# Mutating a nanobody against a Patescibacteria ribosomal protein

Target, a ribosomal protein from the Patescibacteria group (possibly one domain of it): MKPKAKKAVKKKVTPKTKVRSKKYQEARKKVDRKRLYSLPEAIKLAQETSISKFNGSIEVHLVVKETGLKGGIKFPHPTGKQTKIAIANEALLKKIEQGKIDFDLLLATPAMMPKLTKYAKILGPKGLMPNPKAGTITDKPEETAKKMAGKTQFKTEVKAPLIHLVIGQVNSKPQELEANFKILIETVGINKINKAIITSTMGPGIKVDLTSI

Starting nanobody, numbered sequentially rather than by an antibody scheme: QVQLVESGGGLVQAGGSLRLSCAASGNIFSYKAMGWYRQTPGSQRELVATIRLGDSNFAGNTNYVDSVKGRFTISGDNAKNTVYLQMSSLKPEDTAVYYCNLRGKPTEDGEPDEYWGQGTQVTVSS

Predicted structure:
Amino acid sequence: MKPKAKKAVKKKVTPKTKVRSKKYQEARKKVDRKRLYSLPEAIKLAQETSISKFNGSIEVHLVVKETGLKGGIKFPHPTGKQTKIAIANEALLKKIEQGKIDFDLLLATPAMMPKLTKYAKILGPKGLMPNPKAGTITDKPEETAKKMAGKTQFKTEVKAPLIHLVIGQVNSKPQELEANFKILIETVGINKINKAIITSTMGPGIKVDLTSI
Amino acid sequence: QVQLVESGGGLVQAGGSLRLSCAASGNIFSYKAMGWYRQTPGSQRELVATIRLGDSNFAGNTNYVDSVKGRFTISGDNAKNTVYLQMSSLKPEDTAVYYCNLRGKPTEDGEPDEYWGQGTQVTVSS
Repeated sequence: MKPKAKKAVKKKVTPKTKVRSKKYQEARKKVDRKRLYSLPEAIKLAQETSISKFNGSIEVHLVVKETGLKGGIKFPHPTGKQTKIAIANEALLKKIEQGKIDFDLLLATPAMMPKLTKYAKILGPKGLMPNPKAGTITDKPEETAKKMAGKTQFKTEVKAPLIHLVIGQVNSKPQELEANFKILIETVGINKINKAIITSTMGPGIKVDLTSI
Repeated sequence: QVQLVESGGGLVQAGGSLRLSCAASGNIFSYKAMGWYRQTPGSQRELVATIRLGDSNFAGNTNYVDSVKGRFTISGDNAKNTVYLQMSSLKPEDTAVYYCNLRGKPTEDGEPDEYWGQGTQVTVSS
């Protein structure tokens, strides 16, 4: 005999969820969570486990040994992501105050830096404050922006030793994704990398065997 | 912890428009993407639209399921920590509960965190 369904008074709680969509669960079954995949296998699996028919991004997530790693990387193949570089001026400061932050990198002259200090509470946690080590404080911001436009910038999270980059799209040729991945590893330095994960935008993470490259 | 609260659903006639909002608590820009899903009774949740998150902004890479391309637009407002779904030229088949989703970056074990709102009903009458 089946138990009767009970009527219950619903409690309204904002959901914190561990629920996955069925499409994600189906994609997840193709991935062995405990296995490290060779680079070609990982790329193929990342393309195959894209959840939707979208041509999404293929991303790499690196666990590195320390925070504070940053730099520029010139990928041999297009990634489909364009780095948005902004130069600080009065109009941009007003946009920042309004919370309109639509750039990935902020350049400033030394003269502009005192005005940017007012916005450190907004910019600092996002890792956007210009600094001398990154070359983002510059007397010639337009010239510096041109030099940086040909490169993808990477940096660790402010408080965690994690680097996240797009290396291509789901429909990219696998060989192009492999080449971009290898250049990323070489630029960061393999001796600084503990783990690498490849994924599509909404797909499962796929662990890469770094000894196989 | 992140909480997502949808609003803006309701009853609208075919051809009409609605804007759904999803207000987020906390720093969503440590996460990978936001999306809208929809579900009709007896069916699975279906991805409708996604927008990528950058380090400090909405990155602007958007994707849509074919059935809504040209009619729906996903966008974000950094100041309000909110993502929107602007729906226009609505059809009865768009009737569903719409859910906001936040997808995390992979953790060390490869499983991203994922958050859902409570859902908001959209009903399109003919």

All structures and effects on binding described here were computed, and none was measured.

## Round 1: p.Glu114Ser

The binder's CDR3 residue Glu114, which lay against target Arg20 and formed a salt bridge with it, became serine. Predicted binding was weaker than for the starting design. No reliable pose emerged, but a short, neutral serine could not have replaced the charge pairing.

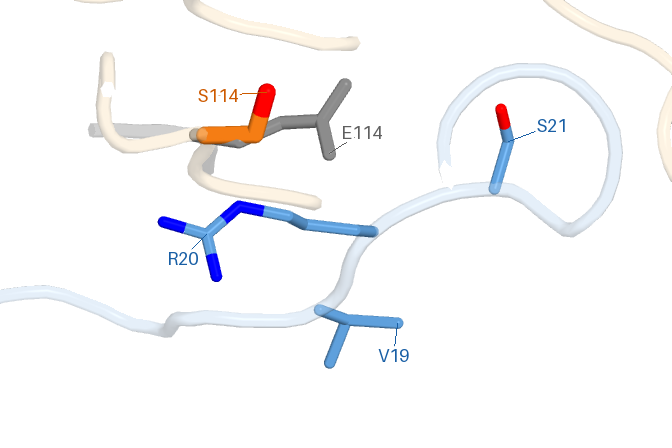
The p.Glu114Ser site beside target Val19, Arg20 and Ser21, with the old side chain gray, the new one orange and target residues blue. In every panel, a dashed line is a polar contact in that particular model; the description keeps to bonds found in a majority of the models.

## Round 2: p.Asp109Gln and p.Glu114Leu

Two CDR3 acids were removed: Asp109, which grazed target Arg33 and Lys207, and again Glu114, the partner of target Arg20. Predicted affinity was lower, and the pose was uncertain. Losing negative charge beside basic residues was a plausible cause, though neither mutation was isolated.

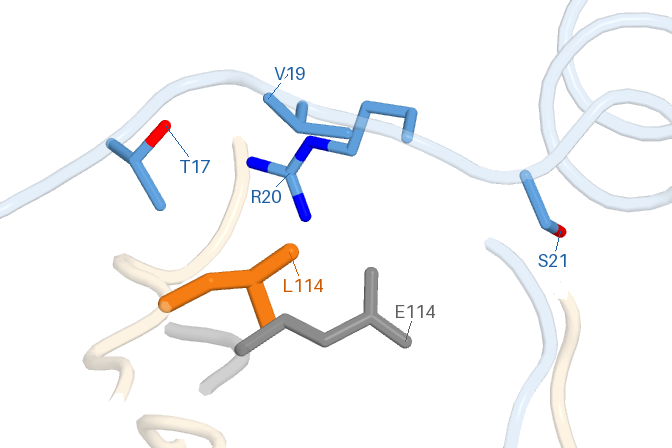
The p.Glu114Leu site with target Thr17, Val19, Arg20 and Ser21.

## Round 3: p.Ser56Thr and p.Asp113Leu

In CDR2, Ser56 touched target Lys126 and hydrogen-bonded to it through its own backbone, while CDR3's Asp113 only brushed target Arg20. Predicted binding was essentially unchanged. Threonine kept serine's contacts and leucine remained peripheral, so the pair was not retained.

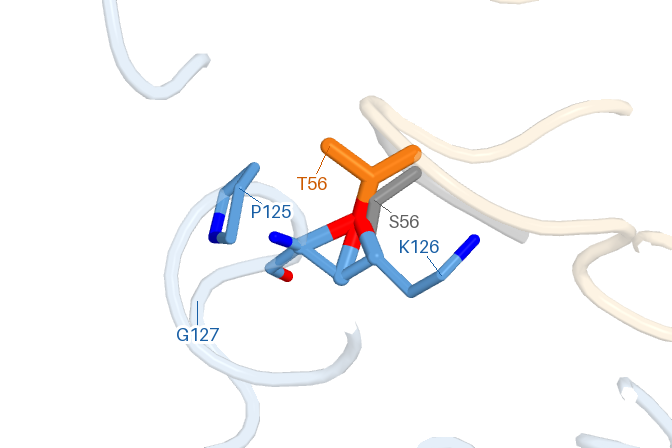
The p.Ser56Thr site near target Pro125, Lys126 and Gly127, with the old binder laid onto the new pose.

## Round 4: p.Thr50Ile

CDR2's Thr50, resting on target Met202, became isoleucine. Predicted affinity stayed about level, and threonine was kept. Isoleucine also reached target Phe54 and Thr201, but the pose shifted and the extra packing brought no evident benefit.

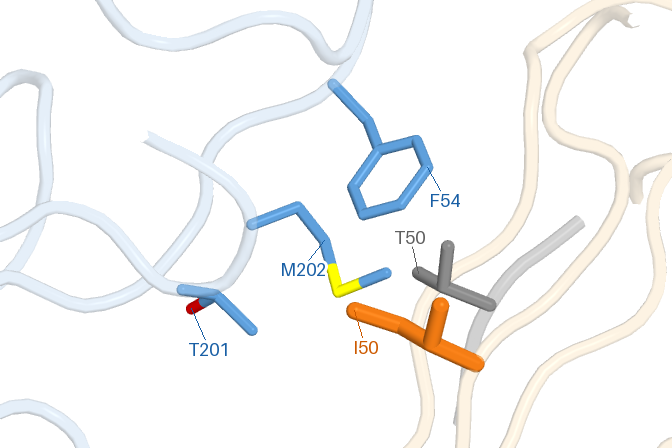
The p.Thr50Ile site with target Phe54, Thr201 and Met202.

## Round 5: p.Asp55Ala and p.Arg103Ser

Asp55 in CDR2 barely met target Lys155. Arg103 in CDR3, although near the like charge of target Arg20, packed against Tyr24 and Met202 and hydrogen-bonded to the Met202 backbone. The pair gave weaker predicted binding. Without a dependable pose, the loss of arginine's reach was only the likelier explanation.

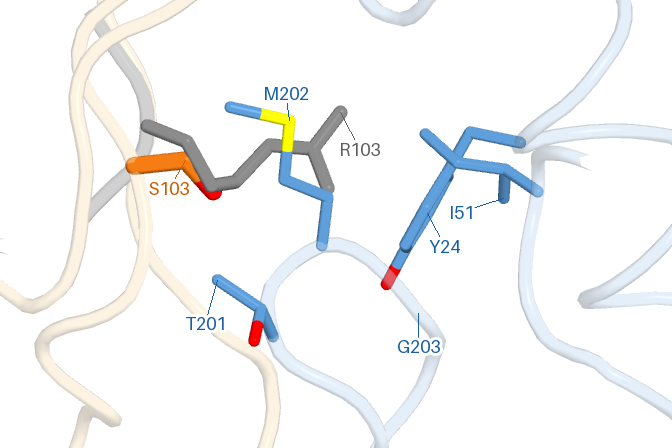
The p.Arg103Ser site with target Tyr24, Thr201 and Met202.

## Round 6: p.Lys32Arg and p.Asn57Ser

CDR1's Lys32 formed a salt bridge with target Glu59 and bonded to the backbone of Ser200 and Thr201. CDR2's Asn57 skimmed target Ile101 and Phe103. Predicted affinity hardly moved. Arginine preserved the bridge and the Thr201 bond, serine stayed marginal, and the starting design remained the best design so far.

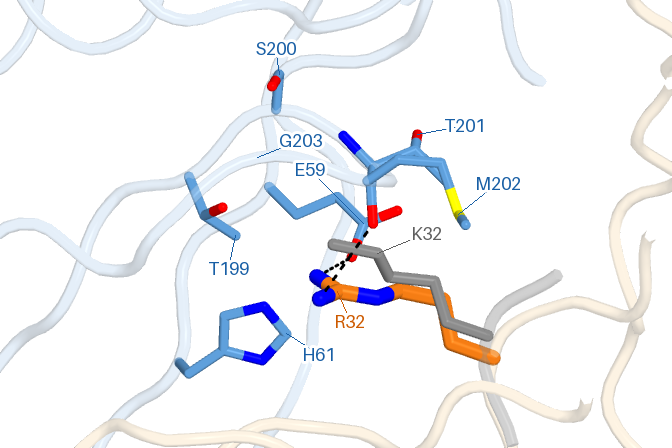
The p.Lys32Arg site with target Glu59, Ser200 and Thr201.

## Round 7: p.Tyr115Arg

CDR3's Tyr115, in slight contact with target Lys16 and Thr17, became arginine. The result was lower predicted affinity. No pose could be trusted, but added positive charge may have suited this lysine-rich stretch poorly.

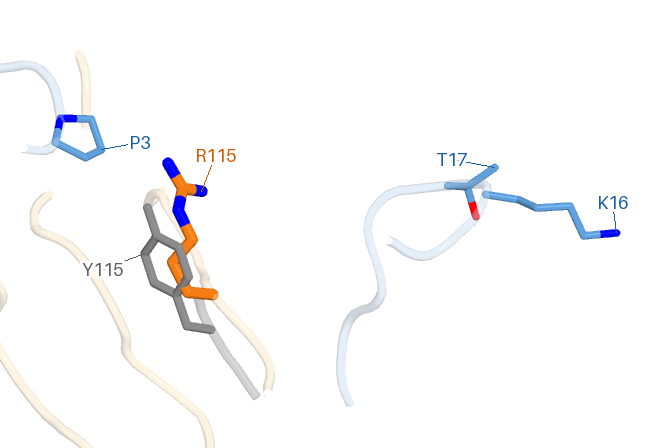
The p.Tyr115Arg site with target Pro3, Lys16 and Thr17.

## Round 8: p.Pro112Ser

Pro112 in CDR3 hydrogen-bonded through its backbone to target Arg20. With serine there, predicted binding was stronger, making this the best design so far. Ser112 bonded to both Arg20 and Tyr24, binder Asp113 gained a salt bridge to Arg20, and binder Glu114 bonded to the target's Ser21 backbone. Removing the proline ring probably let the loop settle better, although binder Lys32 lost its bridge to Glu59.

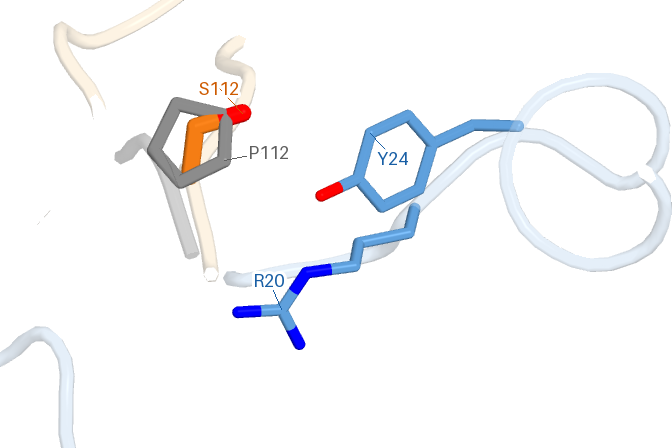
The p.Pro112Ser site with target Arg20 and Tyr24.

## Round 9: p.Lys32Arg and p.Lys105Arg

Binder Lys32 now bonded to target Thr199 and the Ser200 and Thr201 backbone, while CDR3's Lys105 paired with target Glu157 and leaned on His164. Predicted affinity rose, and both mutations were carried forward. Arg32 added packing on Glu59 and Thr199 and a bond to the Gly203 backbone. Arg105 kept its salt bridge and bonded to His164. Arginine's extra hydrogen-bond donors may have helped at either site.

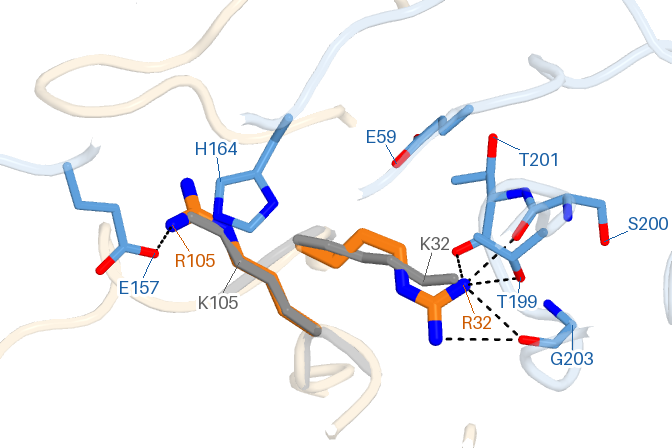
The p.Lys32Arg and p.Lys105Arg sites with target Glu59, Glu157, His164, Thr199 and Gly203.

## Round 10: p.Arg103Leu

Leucine replaced binder Arg103, which spanned target Tyr24 and Met202. Against the best design so far, predicted binding weakened. Leucine still touched Met202 but lost the bond to its backbone and the Tyr24 contact. Together with round 5, this suggested that the site needed both length and a hydrogen-bond donor.

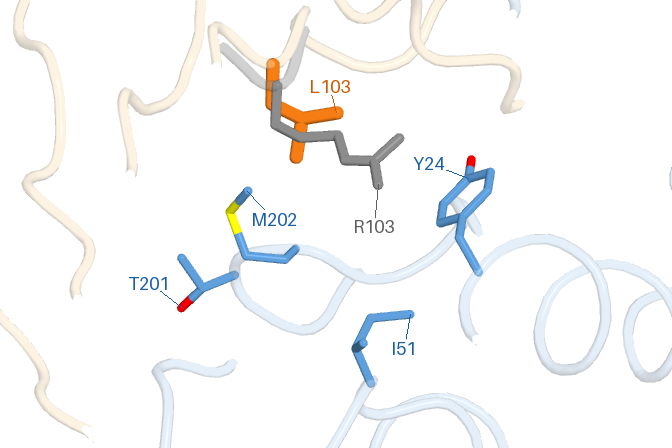
The p.Arg103Leu site with target Tyr24, Ile51, Thr201 and Met202.

## Round 11: p.Pro106Phe

CDR3's Pro106 sat against target His61 and Ile197. With phenylalanine, predicted affinity was far lower, and the mutation was dropped. The ring additionally reached target Thr199 and Gly205, but the pose shifted, costing binder Arg105 its His164 bond and binder Arg32 its Thr201 packing. This design apparently could not take the bulk without rearranging.

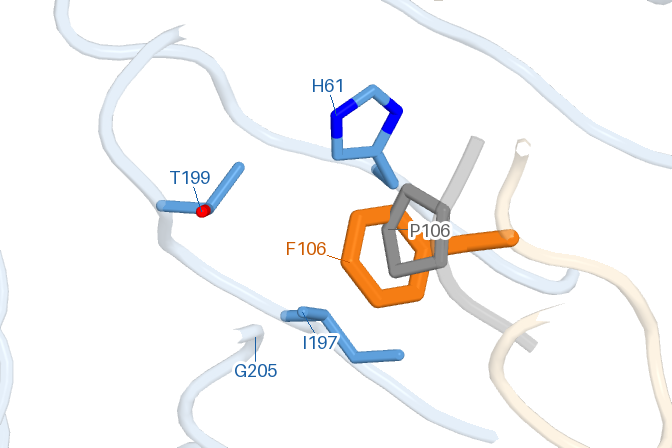
The p.Pro106Phe site with target His61, Ile197, Thr199 and Gly205.

## Round 12: p.Arg32Leu, p.Arg52Leu and p.Ser56Arg

Binder Arg32 bonded along the target's Thr199 to Gly203 segment, CDR2's Arg52 paired with target Glu59 and touched Val166, and binder Ser56 had no stable contact. Predicted binding became much weaker. In a shifted pose, Leu32 scarcely met the target, Leu52 touched Glu59 without a salt bridge, and Arg56 reached target Lys126 but lay near the positive Lys155. Any of these could have contributed.

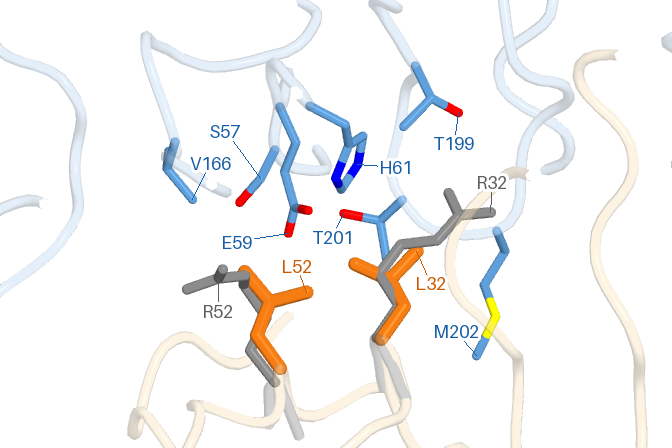
The p.Arg32Leu and p.Arg52Leu sites with target Glu59, Val166, Thr199 and Thr201.

## Round 13: p.Gly54Leu and p.Glu111Asp

CDR2's Gly54 had no lasting contact, whereas CDR3's Glu111 formed salt bridges with target Arg20, Arg28 and Arg33. Higher predicted affinity made this the best design so far. Leu54 packed on target His164, and the shorter Asp111 kept the Arg20 and Arg28 bridges while bonding to Tyr24. Either the new hydrophobic contact or the repositioned acid could have accounted for the gain.

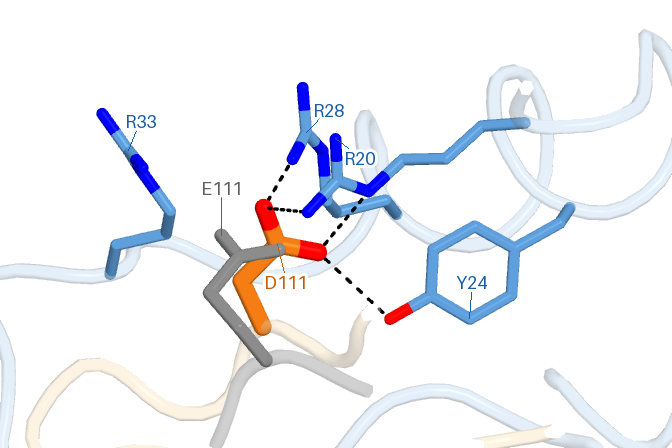
The p.Glu111Asp site with target Arg20, Tyr24, Arg28 and Arg33.

## Round 14: p.Met34Ala, p.Phe58Tyr and p.Pro106Phe

Neither Met34 in CDR1 nor Phe58 in CDR2 consistently touched the target, and binder Pro106 still rested on target His61 and Ile197. Predicted binding strengthened, and all three mutations were kept. Ala34 made no stable contact, Tyr58 grazed target Asp104, and Phe106 reached the same four residues as in round 11. Its own contacts therefore did not explain the reversal. The other mutations, here or in round 13, may have helped accommodate the ring.

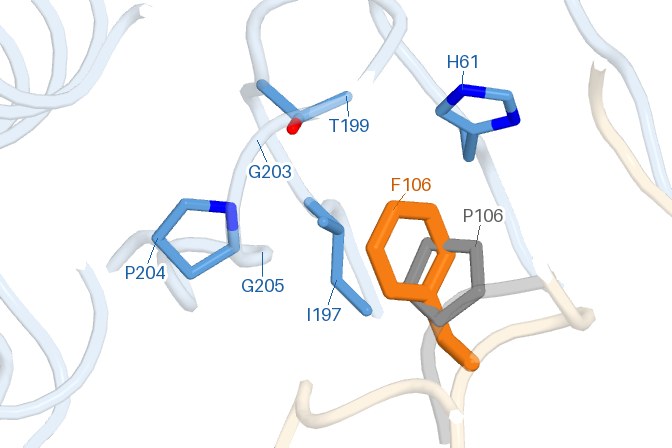
The p.Pro106Phe site with target His61, Ile197, Thr199 and Gly205.

## Round 15: p.Thr50Leu, p.Asp111Tyr and p.Asp113Glu

On the binder, Thr50 touched target Met202, Asp111 engaged target Arg20, Arg28, Tyr24 and Arg33, and Asp113 paired with Arg20. Predicted affinity fell below that of the best design so far. Leu50 broadened its packing, but Tyr111 only lay against Arg28 and Glu113 lost contact. The missing salt bridges were the likeliest cause.

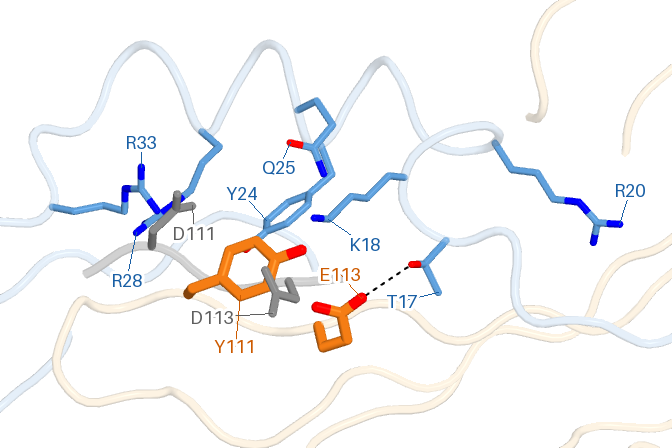
The p.Asp111Tyr and p.Asp113Glu sites with target Arg20, Tyr24, Arg28 and Arg33.

## Round 16: p.Glu114Met and p.Tyr115Gly

Binder Glu114 packed against target Arg20 and hydrogen-bonded to Ser21, and binder Tyr115 lay on target Thr17. Weaker predicted binding followed. Neither replacement held a contact, and binder Asp111 and Gly110 lost their links to target Arg20 and Gly205, respectively, suggesting that the loop had loosened more widely.

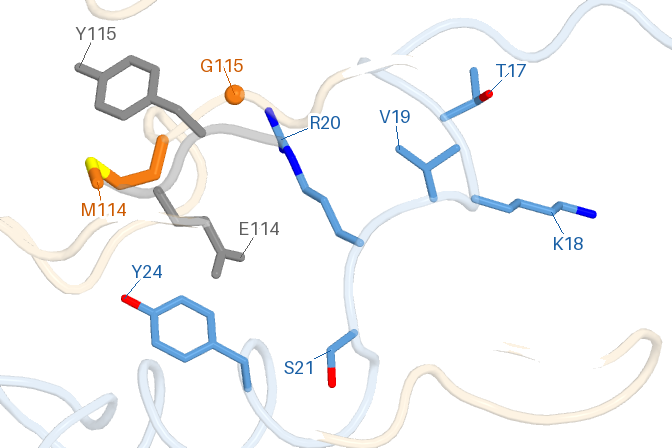
The p.Glu114Met and p.Tyr115Gly sites with target Thr17, Arg20 and Ser21.

## Round 17: p.Ala33Gly

CDR1's Ala33, only lightly touching target Thr201 and Met202, became glycine. Predicted affinity dropped sharply. Glycine made no stable contact, and the neighboring binder Arg32 lost its bond to the Thr201 backbone. So slight a contact hardly explained the drop, but glycine's flexibility may have unsettled CDR1.

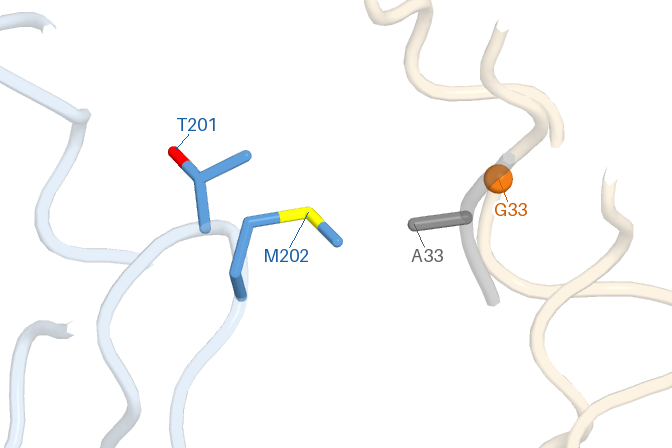
The p.Ala33Gly site with target Thr201 and Met202.

## The resulting design and the target's preferences

The round 14 design was the best overall, with a confidently modelled interface and far stronger predicted binding than the start. It carried p.Lys32Arg, p.Met34Ala, p.Gly54Leu, p.Phe58Tyr, p.Lys105Arg, p.Pro106Phe, p.Glu111Asp and p.Pro112Ser.

Final sequence: QVQLVESGGGLVQAGGSLRLSCAASGNIFSYRAAGWYRQTPGSQRELVATIRLLDSNYAGNTNYVDSVKGRFTISGDNAKNTVYLQMSSLKPEDTAVYYCNLRGRFTEDGDSDEYWGQGTQVTVSS

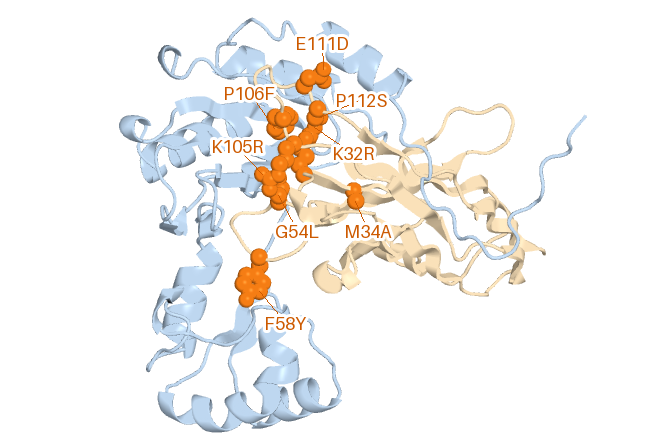
The whole final complex, with the target pale blue, the binder pale orange and side chains that differ from the start as orange spheres.

The predictions favored an acidic CDR3 facing target Arg20, Arg28 and Arg33. Binder Asp109, Asp111, Asp113 and Glu114 supplied that charge, with Ser112 bonding to target Arg20 and Tyr24. They also favored long, basic hydrogen-bond donors: binder Arg32 and Arg103 at the backbone of target Thr201 to Gly203, Arg52 at target Glu59, and Arg105 at target Glu157. Binder Leu54 on target His164 and Phe106 on target His61 and Ile197 added hydrophobic packing, though the phenylalanine was favored in only one of the two settings tried.

The predictions argued against removing the acids at binder positions 111 and 114, replacing Arg103 with a shorter neutral residue, or placing arginine at 115 or glycine at 33. Several of these warnings rested partly on combined mutations. Extra hydrophobic contact at binder position 50 brought no predicted gain.